# Shaping a minibinder against an OmpR family response regulator

A tyrosine sits near the start of a helix, beside a greasy leucine and with acidic residues close by. It marks our site on the target, a DNA-binding response regulator of the OmpR family from Alphaproteobacteria. The binder is a helical miniprotein of 92 residues. Every structure and binding effect here comes from computation, not measurement.

Target sequence: MTALPPSESVPPAHPRDRPLSGRRILVVEDEYLIAIEIERWLQEAGAEVAGPVPDAERALALIETEALDAAVLDVHLNGEPAYVIADRLTACGVPYLFATGEVRLAEGSDYRAHAVLGKPLLDDELLRAVSRLIAH

Starting binder: PSRRERVAERFRAQMREAGEAFERRGDLDELFEALDPLARRFVALFPRFEEEELKAHLREVARAWARDRSPENRARLERQGELLAQIALRYL

This is the structural model for those sequences.
């Protein structure tokens, strides 16, 4: 049996395995099980998660105190639009995307230019969308 | 049906049964007693979730429905069962 050692010039950690390493991502989602799923997917991609938080008050507090690389926002939190959060993120230069169960509502707002993901979310779809946000 | 499909359907069915019992009897403590074991069983399968957090969450959904018996709050409880089922289908 010929055992080959790993390459002597070990390549750096490959971005495919942890594409969000070193990034801090805000998650605003009032549905606990969805929020925990998003948190897990981001953490498995190497990110730190700010939150998850279920409402605008807590989200705005984190935006004021944290160095954020991106945000994932539910369009409606407890039946109210998340536009105040989106406006504050824009003012802080933090890119964001919307996750929604109602694609039509997200498409009909002033925020149509932002990435919109339908629920139920898929982990690969979310991770690609967040990665694109950060790369720009 | 596969193991994941049986587990998923069990979460759906248990949530539906708990909701139907509450619609008939209006007994919130009885509803909590149905939800708590469901949370415990789920966390036993998926230990990345925290049992006390999931119990508190399901109880709050139930409490909201008890305070406002709207179709929307009823549907939110049923949706918890569907979310648990989807996680089981994804990871088992």
């Amino acid at each position: 049996m010929t055992a080959l050692p790993p390459s002597e010039s070990v390549p750096p950690a490959h971005p495919r395995d942890r594409p969000l390493s070193g990034r801090r991502i805000l998650v605003v989602e009032d549905e606990y099980l969805i929020a925990i799923e998003i948190e897990r997917w981001l953490q498995e991609a190497g990110a730190e998660v700010a939150g998850p938080v279920p409402d605008a008050e807590r989200a705005l507090a984190l935006i004021e105190t944290e160095a954020l690389d991106a945000a994932v926002l539910d369009v409606h939190l407890n039946g109210e639009p998340a536009y105040v959060i989106a406006d504050r993120l824009t003012a802080c230069g933090v890119p964001y995307l919307f996750a929604t169960g109602e694609v039509r509502l997200a498409e009909g707002s002033d925020y149509r230019a932002h990435a919109v993901l339908g629920k139920p979310l898929l982990d690969d779809e979310l991770l690609r969308a967040v990665s694109r946000l950060i790369a720009h | 049906p596969s193991r994941r499909e049986r587990v998923a359907e069990r979460f759906r069915a248990q949530m539906r049964e708990a909701g139907e019992a509450f619609e008939r009897r209006g007994d919130l403590d009885e509803l909590f007693e149905a939800l708590d074991p469901l949370a415990r069983r789920f966390v036993a399968l998926f230990p990345r979730f925290e049992e006390e957090e999931l119990k508190a969450h399901l109880r709050e959904v139930a409490r909201a429905w008890a305070r406002d018996r709207s179709p929307e709050n009823r549907a939110r409880l049923e949706r918890q069962g569907e979310l648990l089922a989807q996680i089981a289908l994804r990871y088992l």

The site runs from the target's loop residue Glu31 along a helix bearing Tyr32, Leu33, Ile34, Ile36, Glu37, Arg40 and Trp41. The starting binder meets it with helices 3 and 4 and the loop before helix 3. Each step edits the template, meaning the best design so far, and is compared with it.

## Helix 4 and the loop facing Arg40

Step 1. What happens when the binder's helix 4 has leucine 83 changed to methionine?

Prediction: The edit is computed to be unfavorable and is dropped. Met83 touches the same target residues as leucine, Glu31, Leu33 and Ile34, but binder His57 loses its hydrogen bond to Glu31. A branched, less flexible side chain may hold this corner together better.

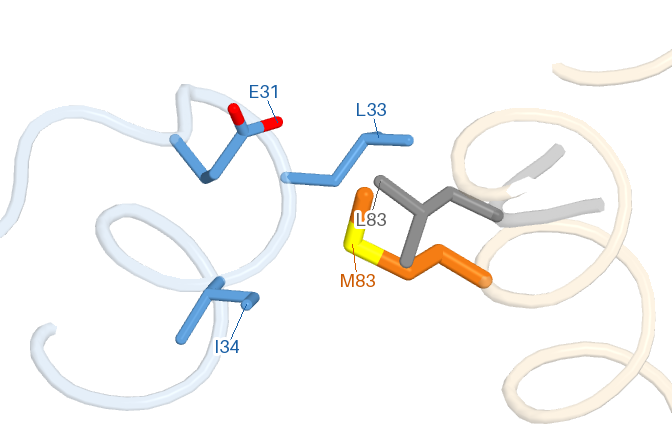
Leucine 83 to methionine beside target Glu31, Leu33 and Ile34, with the old side chain gray, the new one orange and target residues blue. These views use one predicted model apiece and draw its polar contacts as dashes; the text goes by what most predictions agree on, which may be fewer bonds.

Step 2. How does the binder fare with arginine 48 to alanine in the loop, plus glutamine 80 to serine in helix 4?

Prediction: Together they are computed to be unfavorable, so the template stands. Ala48 still touches target Arg40 and removes a pairing of like charges, but gives up the salt bridge to Glu37. Ser80 loses glutamine's hydrogen bond to target Glu31 and only grazes Leu33. Either loss could be responsible.

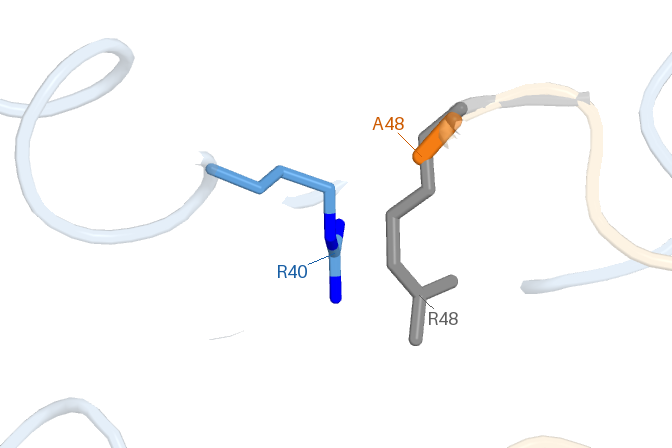
Arginine 48 to alanine near target Arg40, with the old binder superimposed on the new pose.

Step 3. What about arginine 48 to phenylalanine?

Prediction: This edit is computed to be favorable and enters the template. Phe48 lies against target Arg40, probably offering a broad nonpolar surface without arginine's repulsion. The gain comes despite losing the salt bridge to target Glu37, the bridge from binder Arg76 to target Glu31, and binder Arg90's contact with target Trp41.

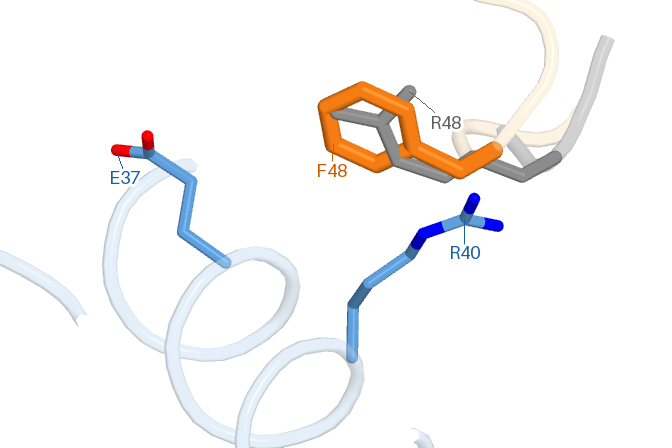
Arginine 48 to phenylalanine, with target Glu37 and Arg40.

Step 4. What follows from phenylalanine 48 to glutamine?

Prediction: Glutamine is computed to be unfavorable, and Phe48 stays. Gln48 still rests against target Arg40, and binder Arg76 regains its salt bridge to Glu31. A polar amide seems a poorer partner for Arg40 than the ring.

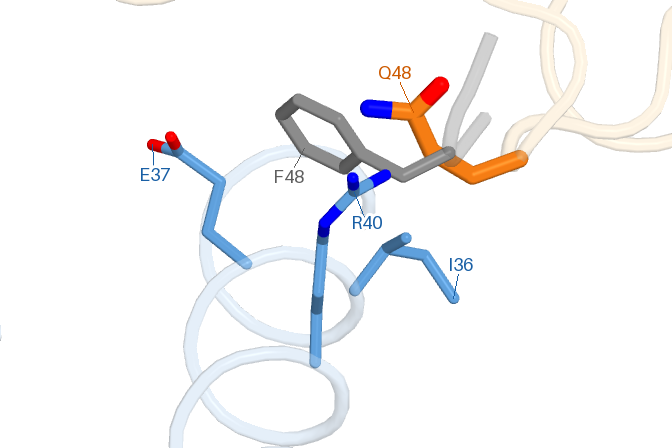
Phenylalanine 48 to glutamine near target Ile36, Glu37 and Arg40.

Step 5. Near the end of helix 4, what does tyrosine 91 to glutamate do?

Prediction: The result is computed to be neutral, leaving the template unchanged. Tyr91 hydrogen-bonds to target Glu37 and Trp41. Glu91 instead forms a salt bridge with Arg40 but sits near the negative Glu37, so gains and losses plausibly cancel.

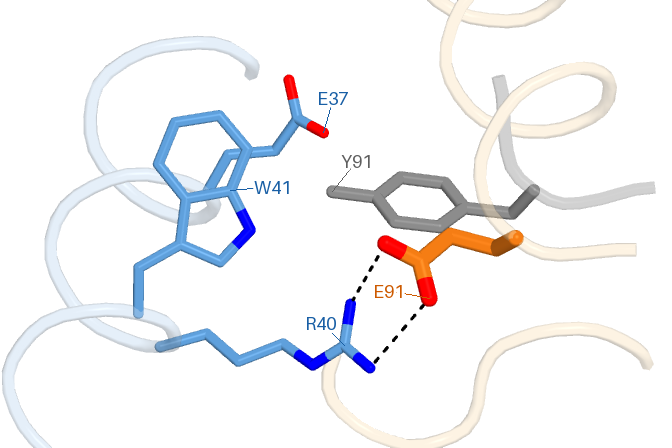
Tyrosine 91 to glutamate among target Glu37, Arg40 and Trp41.

Step 6. In the same helix, does leucine 84 to valine matter?

Prediction: Valine is computed to be neither favorable nor unfavorable and is not kept. Like leucine, it touches target Leu33. A backbone hydrogen bond appears between binder Glu50 and target Tyr32, and the bridge from binder Arg76 to Glu31 returns, with no net benefit.

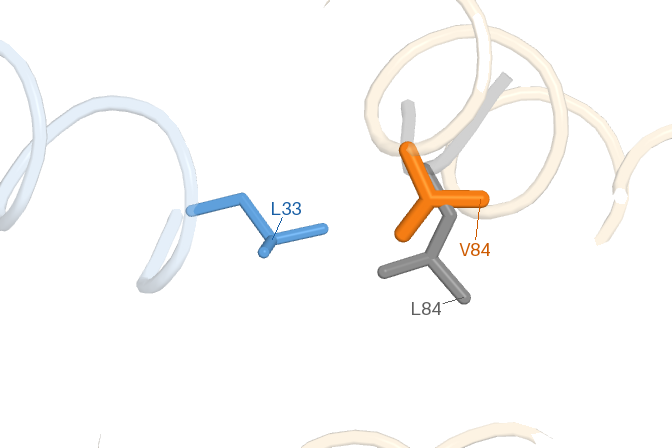
Leucine 84 to valine beside target Leu33.

Step 7. Back in the loop, what comes of phenylalanine 48 to aspartate?

Prediction: Aspartate is computed to be strongly unfavorable and is discarded. Despite its opposite charge, short Asp48 hardly reaches target Arg40 and forms no salt bridge. Binder Ile87 loses contact with target Leu33, and binder Tyr91 loses its hydrogen bond to Glu37. The return of the binder's Arg76 bridge does not compensate.

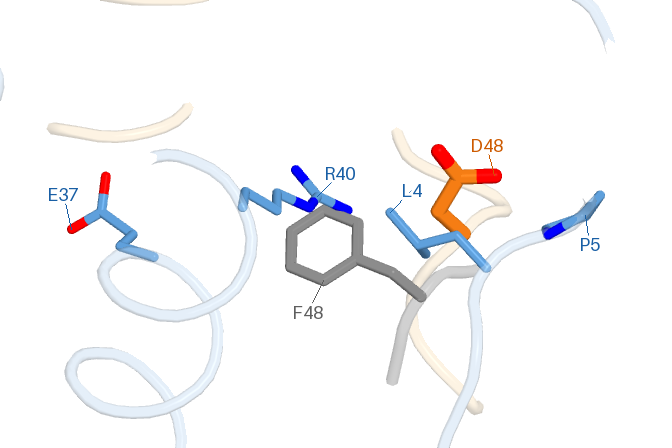
Phenylalanine 48 to aspartate, with target Leu4, Pro5, Glu37 and Arg40.

Step 8. And phenylalanine 48 to alanine?

Prediction: This edit is computed to be strongly unfavorable, so Phe48 remains. Alanine's methyl group only brushes target Arg40. With no other contact changing, the lost nonpolar surface is the likely cause.

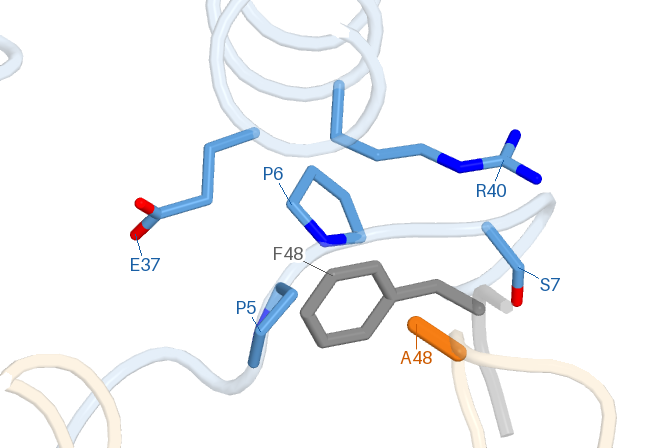
Phenylalanine 48 to alanine, with target Pro5, Pro6, Ser7, Glu37 and Arg40.

## Around the target's Tyr32, Leu33 and Trp41

Step 9. One position along the loop, what is the effect of phenylalanine 49 to tyrosine?

Prediction: The swap is computed to be neutral and is not carried forward. Tyr49 keeps the contacts with target Leu33 and Ile36, adds Tyr32, and hydrogen-bonds to the Leu33 backbone. Binder Tyr91 also settles against Glu37. The new bond may only repay the cost of taking a hydroxyl out of water.

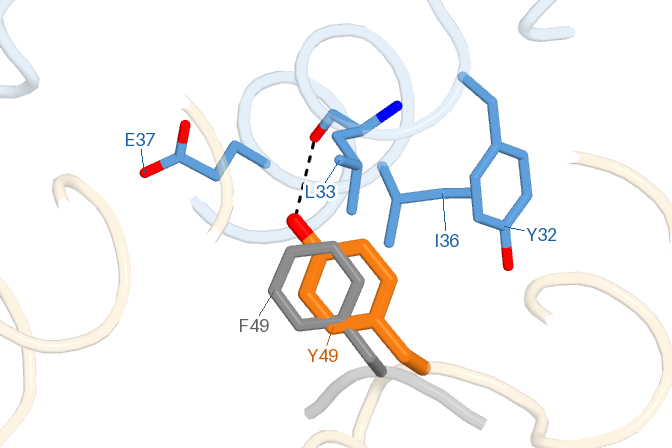
Phenylalanine 49 to tyrosine among target Tyr32, Leu33, Ile36 and Glu37.

Step 10. How do leucine 84 to methionine and tyrosine 91 to tryptophan act together in helix 4?

Prediction: The pair is computed to be favorable, and both edits join the template. Trp91 keeps a hydrogen bond to target Glu37 and trades the one to Trp41 for close contact with Arg40 and Trp41. Met84 has only a faint hold on target Leu33, while binder Glu50 gains the backbone hydrogen bond with Tyr32. The broad indole ring is a tempting explanation, but neither edit is tested alone.

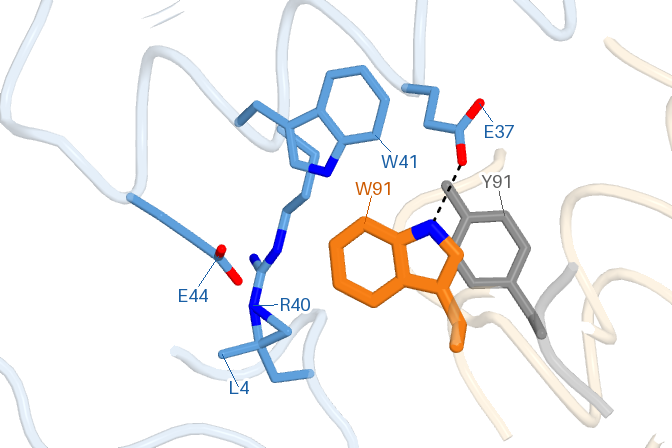
Tyrosine 91 to tryptophan, with target Leu4, Glu37, Arg40, Trp41 and Glu44.

Step 11. In helix 3, what does histidine 57 to tyrosine bring?

Prediction: Its effect is computed to be neutral, and His57 stays. Both rings hydrogen-bond to target Glu31 and lean on Tyr32, so they appear to do much the same job. Tyrosine loses histidine's additional packing with Glu31, while binder Arg90 regains contact with target Trp41.

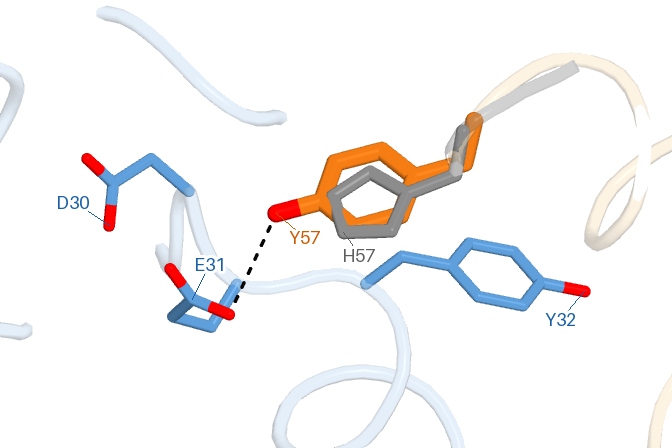
Histidine 57 to tyrosine near target Asp30, Glu31 and Tyr32.

Step 12. What if phenylalanine 49 to tryptophan is combined with glutamine 86 to lysine in helix 4?

Prediction: The combination is computed to be unfavorable and is set aside. Trp49 retains the contacts with target Tyr32, Leu33 and Ile36, reaches Glu37, and hydrogen-bonds to the Leu33 backbone. Lys86, like glutamine, only skims target Pro120. These contacts do not explain the decline, and neither edit can be singled out.

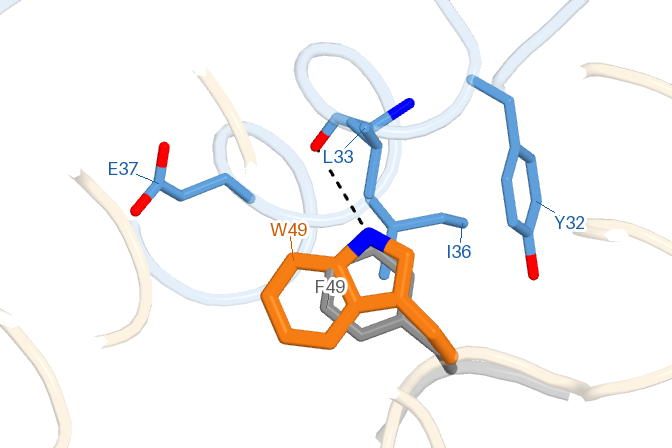
Phenylalanine 49 to tryptophan among target Tyr32, Leu33, Ile36 and Glu37.

## Helices 2 to 4 and the target's Glu37

Step 13. What results from phenylalanine 42 to histidine in helix 2, with arginine 90 to methionine in helix 4?

Prediction: These edits are computed to be strongly unfavorable, and neither is kept. The binder shifts on the target. His42 hydrogen-bonds to target Tyr83, whereas phenylalanine touched Leu33, and Met90 has no lasting contact in place of the salt bridge to Glu37. Binder Phe49 and Glu50 lose their hold on target Tyr32, and binder His57 loses its bond to Glu31. Either edit could be unseating the binder.

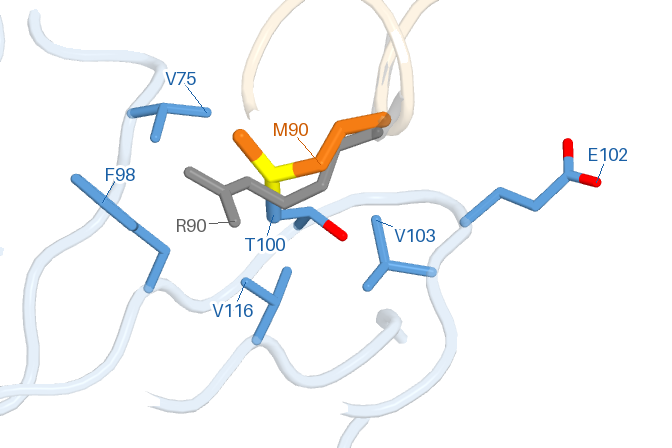
Arginine 90 to methionine near target Val75, Phe98, Thr100, Glu102, Val103 and Val116, with the old binder superimposed on the new pose.

Step 14. What happens with glutamate 53 to arginine in helix 3?

Prediction: Reversing the charge is computed to be neutral, so Glu53 remains. Arg53 loses the hydrogen bond to target Tyr32 but still lies against it. Contact from a long side chain may matter more here than its charge.

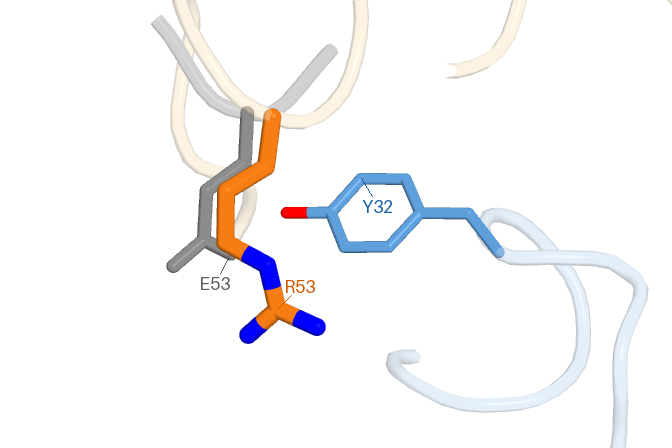
Glutamate 53 to arginine beside target Tyr32.

Step 15. How does helix 4 respond to isoleucine 87 to tyrosine together with arginine 90 to methionine?

Prediction: The outcome is computed to be strongly unfavorable, and the template holds. The binder changes position. Tyr87 keeps isoleucine's contact with target Glu37 but loses Leu33, and Met90 exchanges the Glu37 salt bridge for contact with Pro120. Binder Leu83 leaves Leu33, and binder Trp91 loses its links to Glu37 and Arg40. New contacts, from binder Phe48 to target Ile36 and binder Arg76 to the target's Asp30 backbone, do not make up for this. Both designs with Met90 shift, which suggests that Arg90 is an anchor, though it is never edited alone.

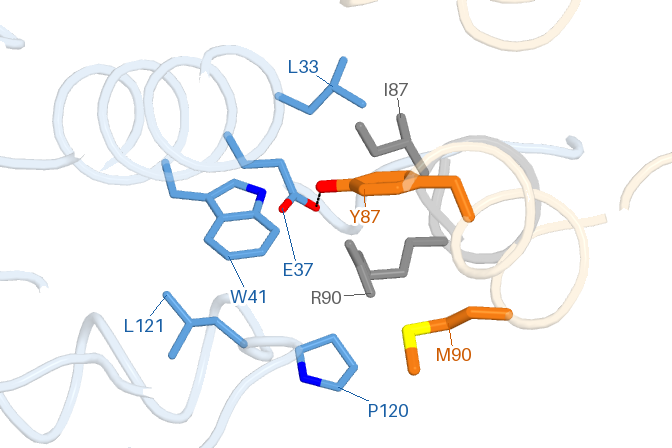
Isoleucine 87 to tyrosine and arginine 90 to methionine, with target Leu33, Glu37, Trp41, Pro120 and Leu121.

## The loop before helix 3

Step 16. What do proline 47 to methionine and phenylalanine 49 to valine do to the design?

Prediction: This pairing is computed to be strongly unfavorable and is dropped. The binder can no longer be placed reliably, so its new contacts are unknown. In the template, Phe49 covers target Tyr32, Leu33 and Ile36, while Pro47 makes no persistent contact. Valine may be too small for that patch, or losing the rigid proline may loosen the loop.

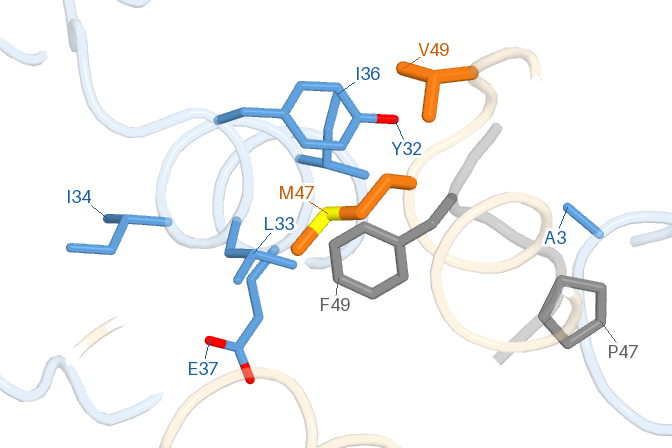
Phenylalanine 49 to valine and proline 47 to methionine, superimposed on the earlier design's pose near target Ala3, Tyr32, Leu33, Ile34, Ile36 and Glu37.

Step 17. How does phenylalanine 48 to methionine compare?

Prediction: Methionine is computed to be neutral, and Phe48 is retained. Met48 rests against target Arg40 as the ring does. Given the results for arginine, glutamine, aspartate and alanine, this position seems to need nonpolar bulk, aromatic or not.

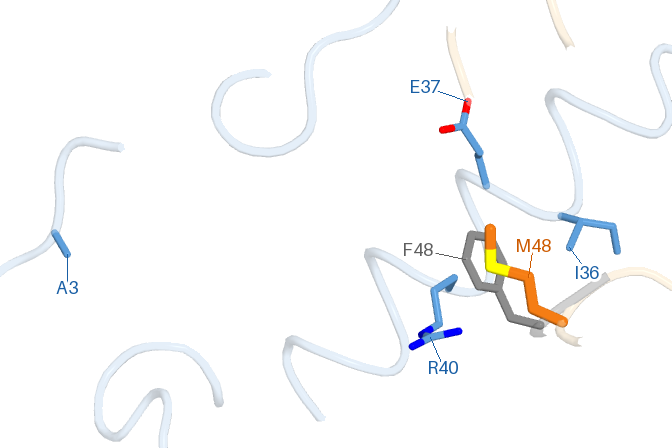
Phenylalanine 48 to methionine near target Ala3, Ile36, Glu37 and Arg40.

## What this target wants from a binder

The best design is the template from step 10, carrying arginine 48 to phenylalanine, leucine 84 to methionine and tyrosine 91 to tryptophan. It is computed to be far more favorable than the start, with a confidently modelled interface.

Final binder: PSRRERVAERFRAQMREAGEAFERRGDLDELFEALDPLARRFVALFPFFEEEELKAHLREVARAWARDRSPENRARLERQGELMAQIALRWL

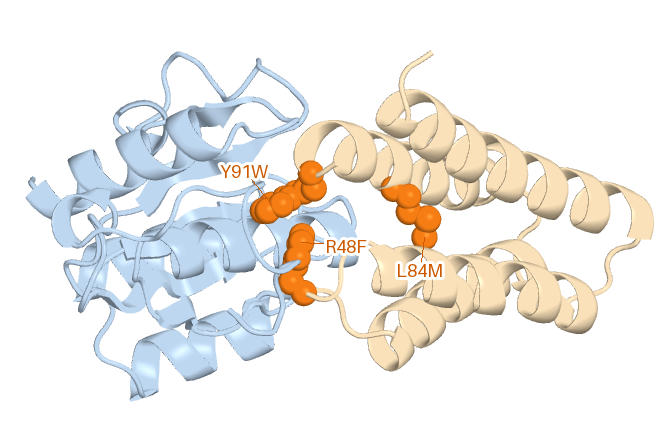
The final complex, with the target pale blue, the binder pale orange and side chains that differ from the start as orange spheres.

The predictions favor a nonpolar core around the target's Leu33, formed by binder Phe42, Phe49, Leu54, Leu83 and Ile87. Position 49 accepts phenylalanine or tyrosine, and position 83 prefers leucine to methionine. Against target Arg40, they favor a large nonpolar side chain at binder position 48, either phenylalanine or methionine. Binder Trp91 covers target Arg40 and Trp41, though its predicted benefit cannot be separated from that of Met84.

Polar partners surround this core. Binder Gln80 and histidine or tyrosine at 57 hydrogen-bond to target Glu31, while binder Arg90 and Trp91 engage Glu37. Beside target Tyr32, binder position 53 tolerates either glutamate or arginine.

The predictions argue against small or polar residues at binder position 48. They also urge caution in replacing Arg90, shrinking Phe49 or otherwise disturbing the core, although that evidence comes from paired edits. An extra hydrogen bond or salt bridge does not by itself improve predicted binding at this site.